Reading a nanobody interface on a DUF2294 domain-containing protein

The target is a DUF2294 domain-containing protein from Cyanobacteriota; the binder is a nanobody, a single antibody domain that mainly uses three loops, CDR1 to CDR3. Both chains are numbered sequentially as shown.

Target sequence: MIMTSTTSKKPTRGQLERTLSQQFQKLYREHLNHSTGKVTCQLFDDKLTIIVEDSLTQPEQLLLEESKSEIVEQMRSDLDGAIRPKIIDLVEEILGQKVIDLMSDTTLKTGRSGVVIILSGQSQPLDANKTP

Starting nanobody sequence: QVQLQESGGGLVQAGGSLRLSCAASGTISSFRWVGWYRQAPGKERELVAGIFSGVYIAYADSVKSRFTISRDNAKNTVYLQMNSLKPEDTAVYYCAAEDLKPILRTYWGQGTQVTVSS

Structure prediction before any mutation:
């Protein structure tokens, strides 16, 4: 018989990072019609970093193949602007903290996006209580 | 709310032509991106052709010079003229439209089957 009890339900930092990575991939798939490569999330103190591999959508890739990099820069700028509120909502929902600042950029040459987020609170995954 | 309806698919012999239509229930000219995608059995859905901002047209290498995308804003319809069809063009073809403002949203049709026999 498997033990059943009411235990602490606070997720660990690692669980939060994994959830963020999965939900960020889902966000791309559902809103940008794109399956990304690996999404790496790292939560440290009041900061969250997110790296998205293979972040360029099929339209962006196709237009880059047509040597229309200026148009792709415009398209990416529009997409990043449109997705920013969804990223903020996602992060606030999962972490239970307010987003103070969000900085992002995408490199067209390597197809990689980076996001750095500054968070408001002292809320920490349960693992943070193990600091001496 | 925007709905997209594809039509014009069917069975055709290699070398033949088909014209796909995608009728939109809303104003198609307001979309930043409108495109045709296809998905063959066991394969990932791939972009075939598209129009960005009503002006910038791009085609996948596999269909260049054979396929032409166009739109008729008065009829709220996007077309894909497919000439010199090959068996490898066999797929379900979907149209999609993306609006980035005020909220990022993509609209998809249900797809239309294109089968090219040799």
């Amino acid at each position: 018989m498997i033990m059943t009890s009411t235990t602490s339900k606070k997720p660990t930092r690692g669980q939060l990072e994994r959830t963020l990575s999965q939900q960020f991939q889902k966000l791309y798939r559902e809103h940008l019609n794109h399956s990304t490569g690996k999404v790496t999330c790292q939560l440290f103190d009041d900061k969250l970093t997110i790296i998205v591999e293979d972040s360029l959508t099929q339209p962006e890739q196709l237009l880059l193949e047509e040597s229309k990099s200026e148009i792709v820069e415009q398209m990416r700028s529009d997409l990043d602007g449109a997705i920013r509120p969804k990223i903020i909502d996602l992060v606030e929902e999962i972490l239970g903290q307010k987003v103070i600042d969000l900085m992002s950029d995408t490199t067209l040459k390597t197809g990689r996006s980076g996001v750095v987020i500054i968070l408001s609170g002292q809320s920490q995954p349960l693992d943070a209580n193990k600091t001496p | 709310q925007v709905q997209l309806q594809e039509s014009g698919g069917g069975l055709v012999q290699a070398g033949g032509s088909l014209r796909l239509s995608c009728a939109a229930s809303g104003t198609i000219s307001s979309f930043r991106w409108v495109g045709w995608y296809r998905q063959a059995p066991g394969k990932e859905r791939e972009l075939v052709a598209g129009i960005f901002s009503g002006v910038y047209i791009a085609y996948a290498d596999s269909v260049k010079s054979r396929f032409t995308i166009s739109r008729d804003n008065a009829k709220n319809t996007v077309y894909l003229q497919m000439n010199s069809l090959k068996p490898e063009d066999t797929a379900v073809y979907y149209c999609a439209a993306e609006d980035l403002k005020p909220i990022l949203r993509t609209y998809w049709g249900q797809g239309t089957q294109v089968t090219v026999s040799s």

No laboratory measurement stands behind this document: the structures are modelled, and every statement about binding is a computed prediction.

The modelled site is mostly helical. Target P59, L62, L63, I71 and M75 offer a nonpolar surface to CDR2, where binder F52 packs against L63, I71 and M75, and A58 against L62 and L63. In CDR1, binder R32 forms a salt bridge with target D78, and W33 packs on P59. In CDR3, binder L104 sits among target H31, L32, L79 and A82, while L100 packs on D78. The framework adds backbone hydrogen bonds from binder R45 and L47 to target Q58, and a salt bridge from K64 to E66.

Each variant below is made from the template, meaning the best design so far, and is compared with it.

1. The first variant carries the mutation F52S in CDR2. The phenylalanine packs on target L63, I71 and M75. What happens when a small, polar serine takes its place?
Result: The variant ranks lower, and the template stays as it was. S52 keeps no steady contact with the target. W33 picks up L63 and Y56 picks up K68, but A58 loses L63. A likely reason is that serine is too small and too polar to replace the ring on a nonpolar surface.

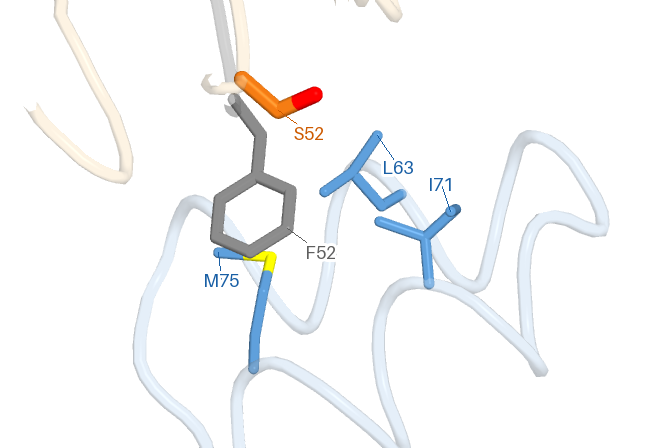
Close-up of F52S, with the old side chain in gray, the new one in orange and target residues L63, I71 and M75 in blue. The close-ups each come from a single predicted structure, whose polar contacts are dashed; the text goes by what most predictions agree on, which may be fewer bonds.

2. This variant combines W33Q in CDR1 with I57L in CDR2. W33 packs on target P59, while I57 only grazes K68. Does the interface need the large aromatic ring at 33, or this particular aliphatic shape at 57?
Result: The pair ranks level with the template, which is retained. Q33 still packs on P59, and L57 has no steady contact. Nearby, F52 gains P59 but gives up I71, and A58 loses L63. Glutamine's long side chain can probably still cover the proline, although two mutations made together cannot be judged separately.

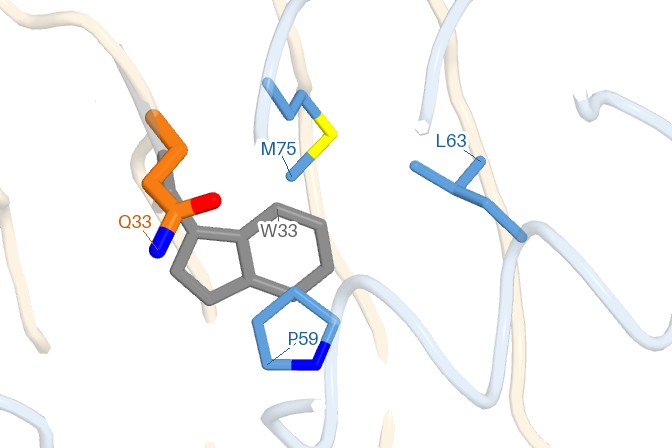
Close-up of W33Q, with target residues P59, L63 and M75.

3. Here F52M swaps the ring that packs on target L63, I71 and M75 for a flexible, unbranched side chain that is still nonpolar. Is an aromatic group essential at 52?
Result: Predicted binding is essentially unchanged, so the template stands. M52 packs on P59, L63 and M75, exchanging I71 for P59. R32 gains a side-chain hydrogen bond to the backbone of M75, while A58 loses L63. Size and nonpolar character seem to matter more here than aromaticity.

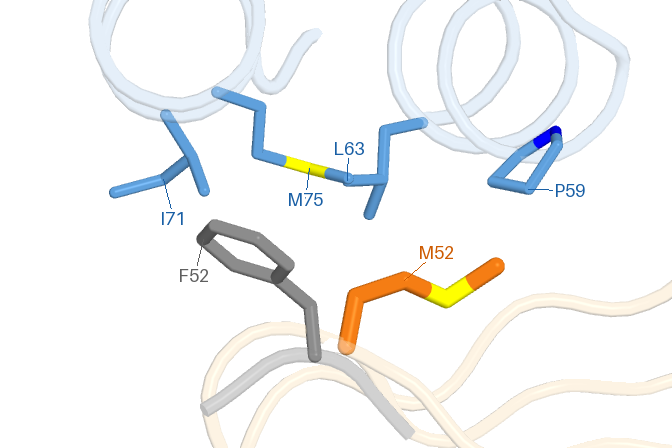
Close-up of F52M, with target residues P59, L63, I71 and M75.

4. The next mutation is F52P. Proline is nonpolar like phenylalanine, but much smaller and more rigid. Can it take over the packing on target L63, I71 and M75?
Result: The mutation is predicted to diminish binding, and the template is kept. P52 makes no steady target contact. Its neighbors shift: R32 packs on M75 and hydrogen-bonds to its backbone, and Y56 reaches L63, while A58 loses that residue. Being nonpolar is apparently not enough if the side chain is too short to reach the surface.

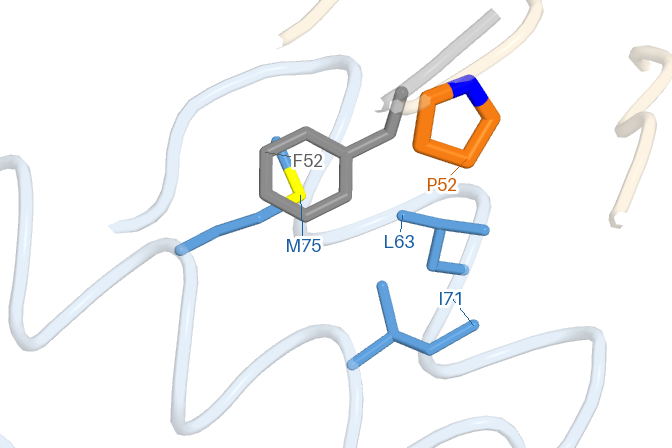
Close-up of F52P, with target residues L63, I71 and M75.

5. Two loops change together in this variant, F52T in CDR2 and L104N in CDR3. F52 packs on target L63, I71 and M75; L104 packs on H31, L32, L79 and A82. What follows when both nonpolar side chains become smaller or more polar?
Result: The variant ranks far lower, and the template does not change. The model finds no placement it can trust, so new contacts cannot be read. Losing nonpolar surface in two places is a plausible cause, but the share of each mutation is unknown.

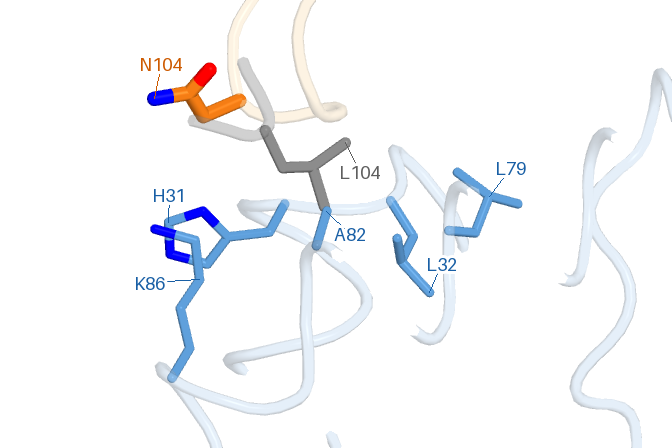
Close-up of L104N, with target residues H31, L32, L79, A82 and K86.

6. The mutation I57E puts a negative charge at the CDR2 position that only grazes target K68. Might the acid find a partner in that lysine, or suffer from the acidic residues nearby?
Result: Neither effect shows, since the variant ranks about equal and the template carries on. E57 lies at the margin of target E66, another acid, rather than engaging K68. The position is probably too far out for its charge to count for much.

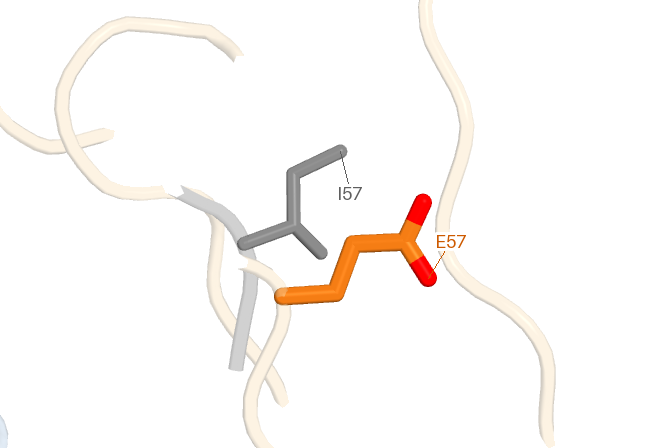
Close-up of I57E, where no target residue is close enough to be drawn.

7. V34I enlarges a CDR1 side chain slightly and keeps it nonpolar. V34 has no steady contact with the target. Can a residue that does not touch the partner still matter?
Result: The variant ranks higher and becomes the new template. I34 also makes no steady target contact. F52 now packs on P59 instead of I71, and A58 loses L63. The same shifts accompanied the W33Q and I57L pair without a gain, so they do not explain this one. Better packing inside the nanobody is possible, but the contacts cannot confirm it.

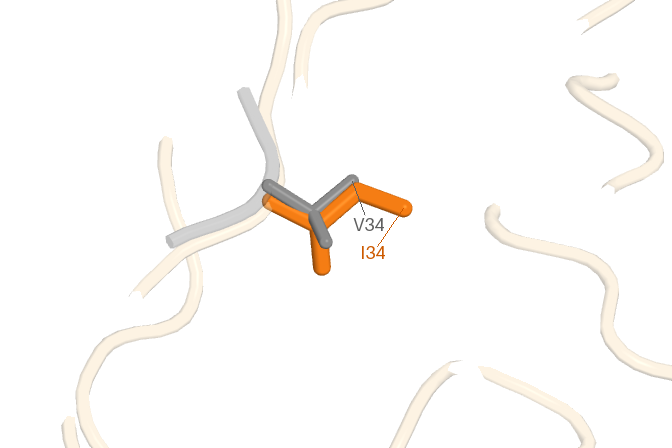
Close-up of V34I, where no target residue is close enough to be drawn.

8. With I34 in place, A58F replaces a very small CDR2 side chain with a large aromatic one. In the template, A58 packs on target L62 and E66. Does a bigger nonpolar group make more of this spot?
Result: Predicted binding drops sharply, and the template remains. No reliable pose emerges, so there are no contacts to interpret. The likeliest problem is size, because alanine already sits against the target and leaves little room for a ring.

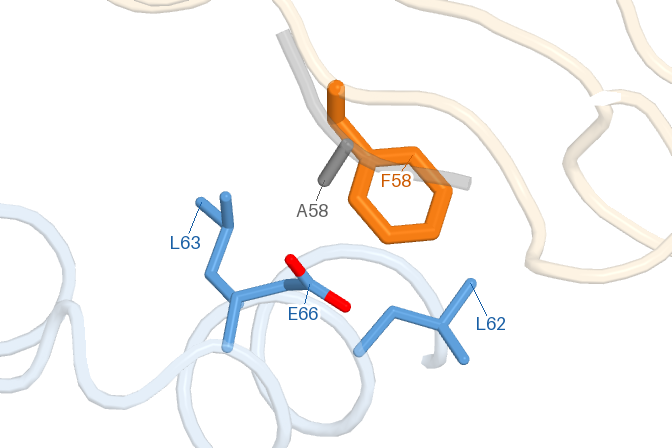
Close-up of A58F, with target residues L62, L63 and E66.

9. E98Q, in CDR3, removes a negative charge while nearly preserving the side chain's size. E98 lies at the edge of target L32. Is the charge useful there?
Result: Removing it is predicted to boost binding, and this variant is the new template. Q98 sits lightly against H31, L32 and L79. R32 now forms a salt bridge with E60 and packs on L79. A neutral side chain probably suits this largely nonpolar edge better than a charged one.

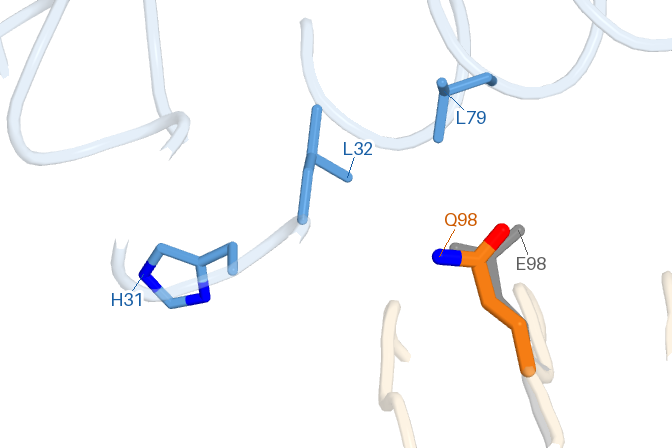
Close-up of E98Q, with target residues H31, L32 and L79.

10. Q98R tests the opposite charge at the same position. The template's Q98 rests lightly against target H31, L32 and L79. Would a longer, positively charged side chain hold on better?
Result: The variant ranks far lower, so Q98 stays. R98 has the same marginal neighbors as before. R32 moves its salt bridge from E60 to D78 and loses its contacts with M75's backbone and L79, though F52 gains L62 and L104 gains A82. Together with the previous variant, this suggests that charge of either sign is unwelcome at 98.

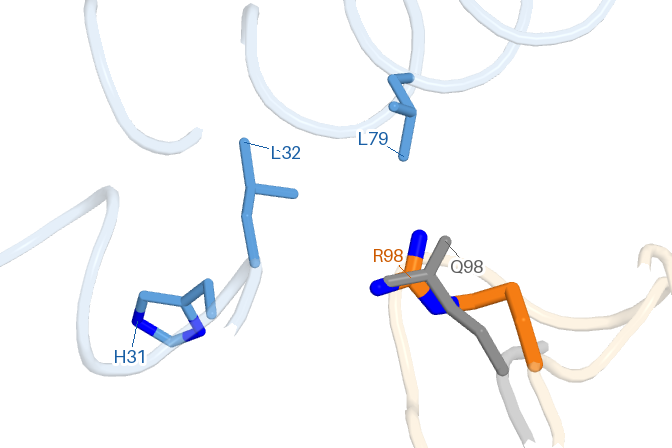
Close-up of Q98R, with target residues H31, L32 and L79.

11. F52N returns to CDR2, where the template's F52 packs on target P59, L63 and M75. Can a polar amide work on this surface?
Result: The mutation is predicted to diminish binding by a wide margin, and the template holds. N52 keeps only L63. W33 gains M75, while R32 switches from E60 to D78 and gives up its contacts with M75. Asparagine is both smaller and more polar than phenylalanine, a poor match for nonpolar neighbors.

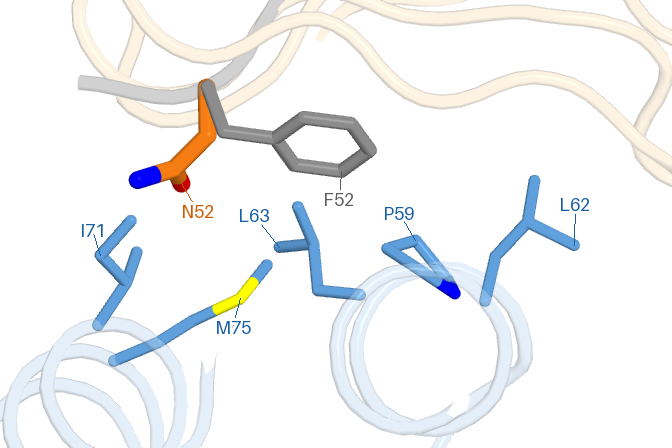
Close-up of F52N, with target residues P59, L62, L63, I71 and M75.

12. R32I removes a positive charge from CDR1. The template's R32 has a salt bridge with target E60, a side-chain hydrogen bond to the backbone of M75, and packing on M75 and L79. How much depends on those polar links?
Result: Little, by this prediction: the variant ranks on a par, and the template is not replaced. I32 still packs on M75 and L79. Elsewhere, the Q98 side chain and the L104 backbone each hydrogen-bond to H31, and L104 trades L79 for A82. Retained nonpolar packing may offset the lost salt bridge.

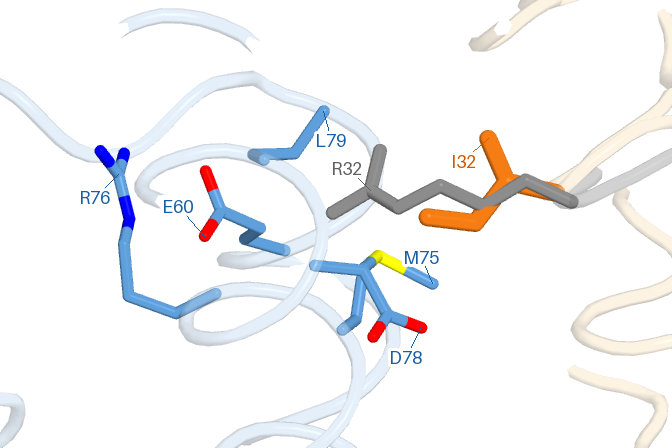
Close-up of R32I, with target residues E60, M75, R76, D78 and L79.

13. This variant joins L104M and T106H, both in CDR3. L104 packs on target H31, L32 and L79, and T106 grazes H31. Do a more flexible nonpolar side chain and a larger ring improve the fit?
Result: The pair ranks lower, leaving the template in place. M104 packs on H31, L32 and A82, and H106 packs on L32. In exchange, R32 loses its salt bridge with E60 and its packing on L79, and L100 loses A82. Those losses may outweigh the new contacts, but neither mutation can be singled out.

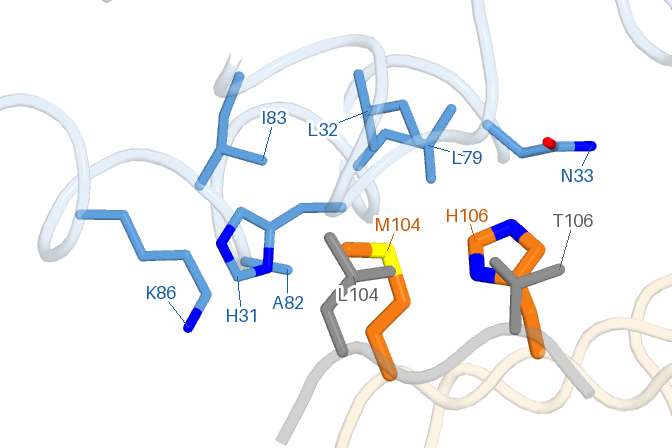
Close-up of L104M and T106H, with target residues H31, L32, N33, L79, A82, I83 and K86.

14. L104V shortens the same CDR3 side chain, which packs on target H31, L32 and L79, while keeping it aliphatic. Is leucine's full length required?
Result: Apparently not, as the variant is predicted to bind about as well; the template is still unchanged. V104 packs on I83 instead, and the T106 side chain gains a hydrogen bond to the backbone of H31. A nonpolar side chain of moderate size seems sufficient here.

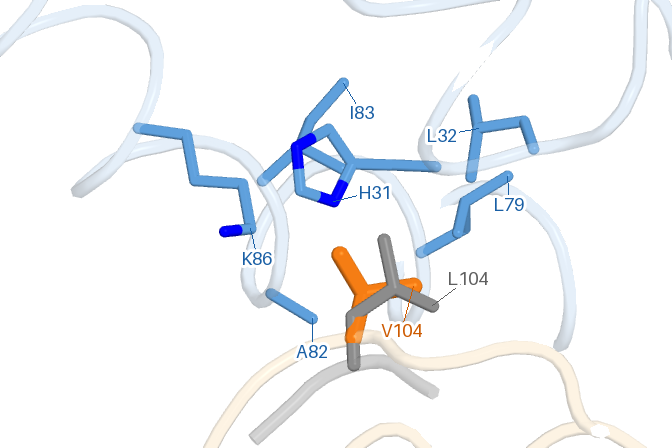
Close-up of L104V, with target residues H31, L32, L79, A82, I83 and K86.

15. P102Y and I103P change two neighboring CDR3 residues, moving the proline along by one. Neither P102 nor I103 has a steady target contact. Can reshaping this stretch bring it into play?
Result: The variant ranks higher and is taken forward as the template. P103 packs on target D78 and A82, while Y102 still touches nothing steadily. L104 gains A82, and R32 exchanges E60 for D78, losing its contacts with M75's backbone and L79. The new nonpolar contact at 103 may help, but the two mutations were not separated.

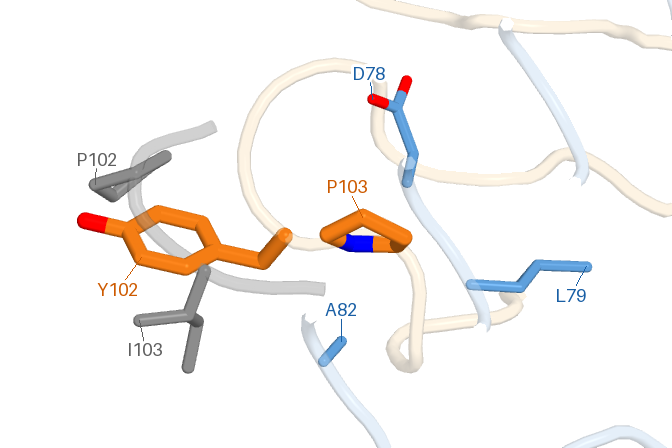
Close-up of I103P and P102Y, with the old binder laid onto the new pose and target residues D78, L79 and A82.

16. F52Y and S53G alter adjacent CDR2 residues. The template's F52 packs on target P59, L62, L63 and M75, and S53 grazes I71. Does a ring with a hydroxyl group, next to a glycine, do better?
Result: It ranks far lower, and the template is retained. Yet Y52 packs on L63, I71, Q74 and M75, and hydrogen-bonds to D78 and to the backbone of M75. G53 has no steady contact, and P103 loses both D78 and A82. The added contacts at 52 do not explain the drop, and the fault cannot be assigned to either mutation.

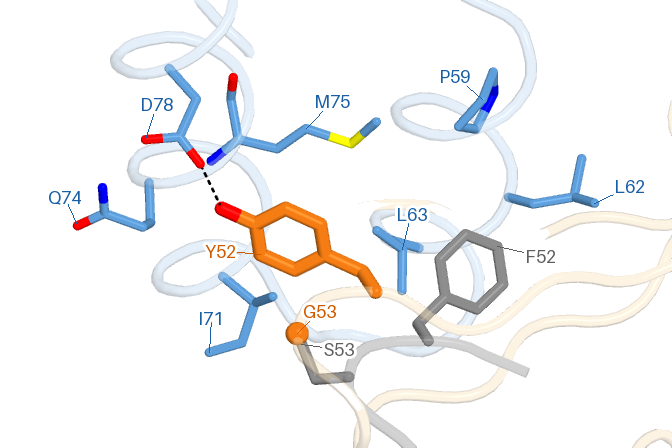
Close-up of F52Y and S53G, with target residues P59, L62, L63, I71, Q74, M75 and D78.

The best design overall therefore carries V34I, E98Q, P102Y and I103P, and it ranks far above the starting nanobody in the predictions.

Final nanobody sequence: QVQLQESGGGLVQAGGSLRLSCAASGTISSFRWIGWYRQAPGKERELVAGIFSGVYIAYADSVKSRFTISRDNAKNTVYLQMNSLKPEDTAVYYCAAQDLKYPLRTYWGQGTQVTVSS

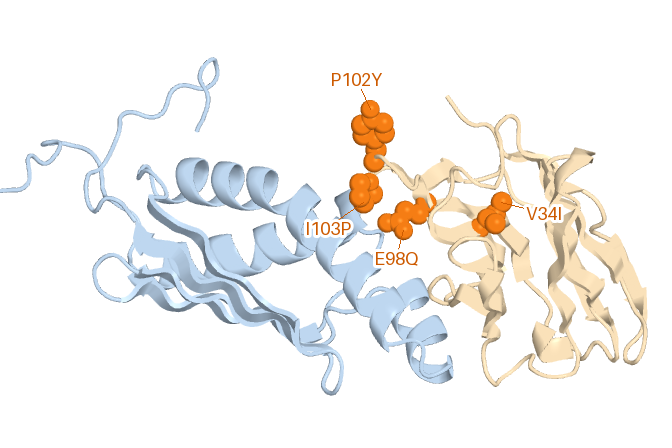
The whole final complex, with the target in pale blue, the binder in pale orange and the side chains that differ from the start as orange spheres.

What this target wants from a binder

The predictions favor a nonpolar center with selected polar contacts around it. Binder position 52 faces target P59, L62, L63 and M75 and needs a sizeable nonpolar side chain: phenylalanine and methionine rank alike, while serine, proline and asparagine rank lower. Tyrosine fell far behind, but only alongside S53G. Position 58, against L62 and E66, favors alanine over a bulky phenylalanine.

In CDR3, position 98 favors neutral glutamine over either charge. Position 104 accepts leucine or valine near H31 and A82; methionine and asparagine appeared only in losing pairs, so their own effects remain open. Y102 and P103 are favored as a pair, with P103 making the contact with D78 and A82.

CDR1 is more forgiving. Arginine at 32 can pair with D78 or E60, yet isoleucine ranks level. Glutamine at 33, tested with I57L, also costs nothing visible. Isoleucine at 34 is favored without touching the target, a reminder that contacts are not the whole story.

The framework contacts with Q58 and E66 are worth preserving, though no variant tested them. The main things to avoid are small or polar side chains at 52, bulk at 58 and charge at 98.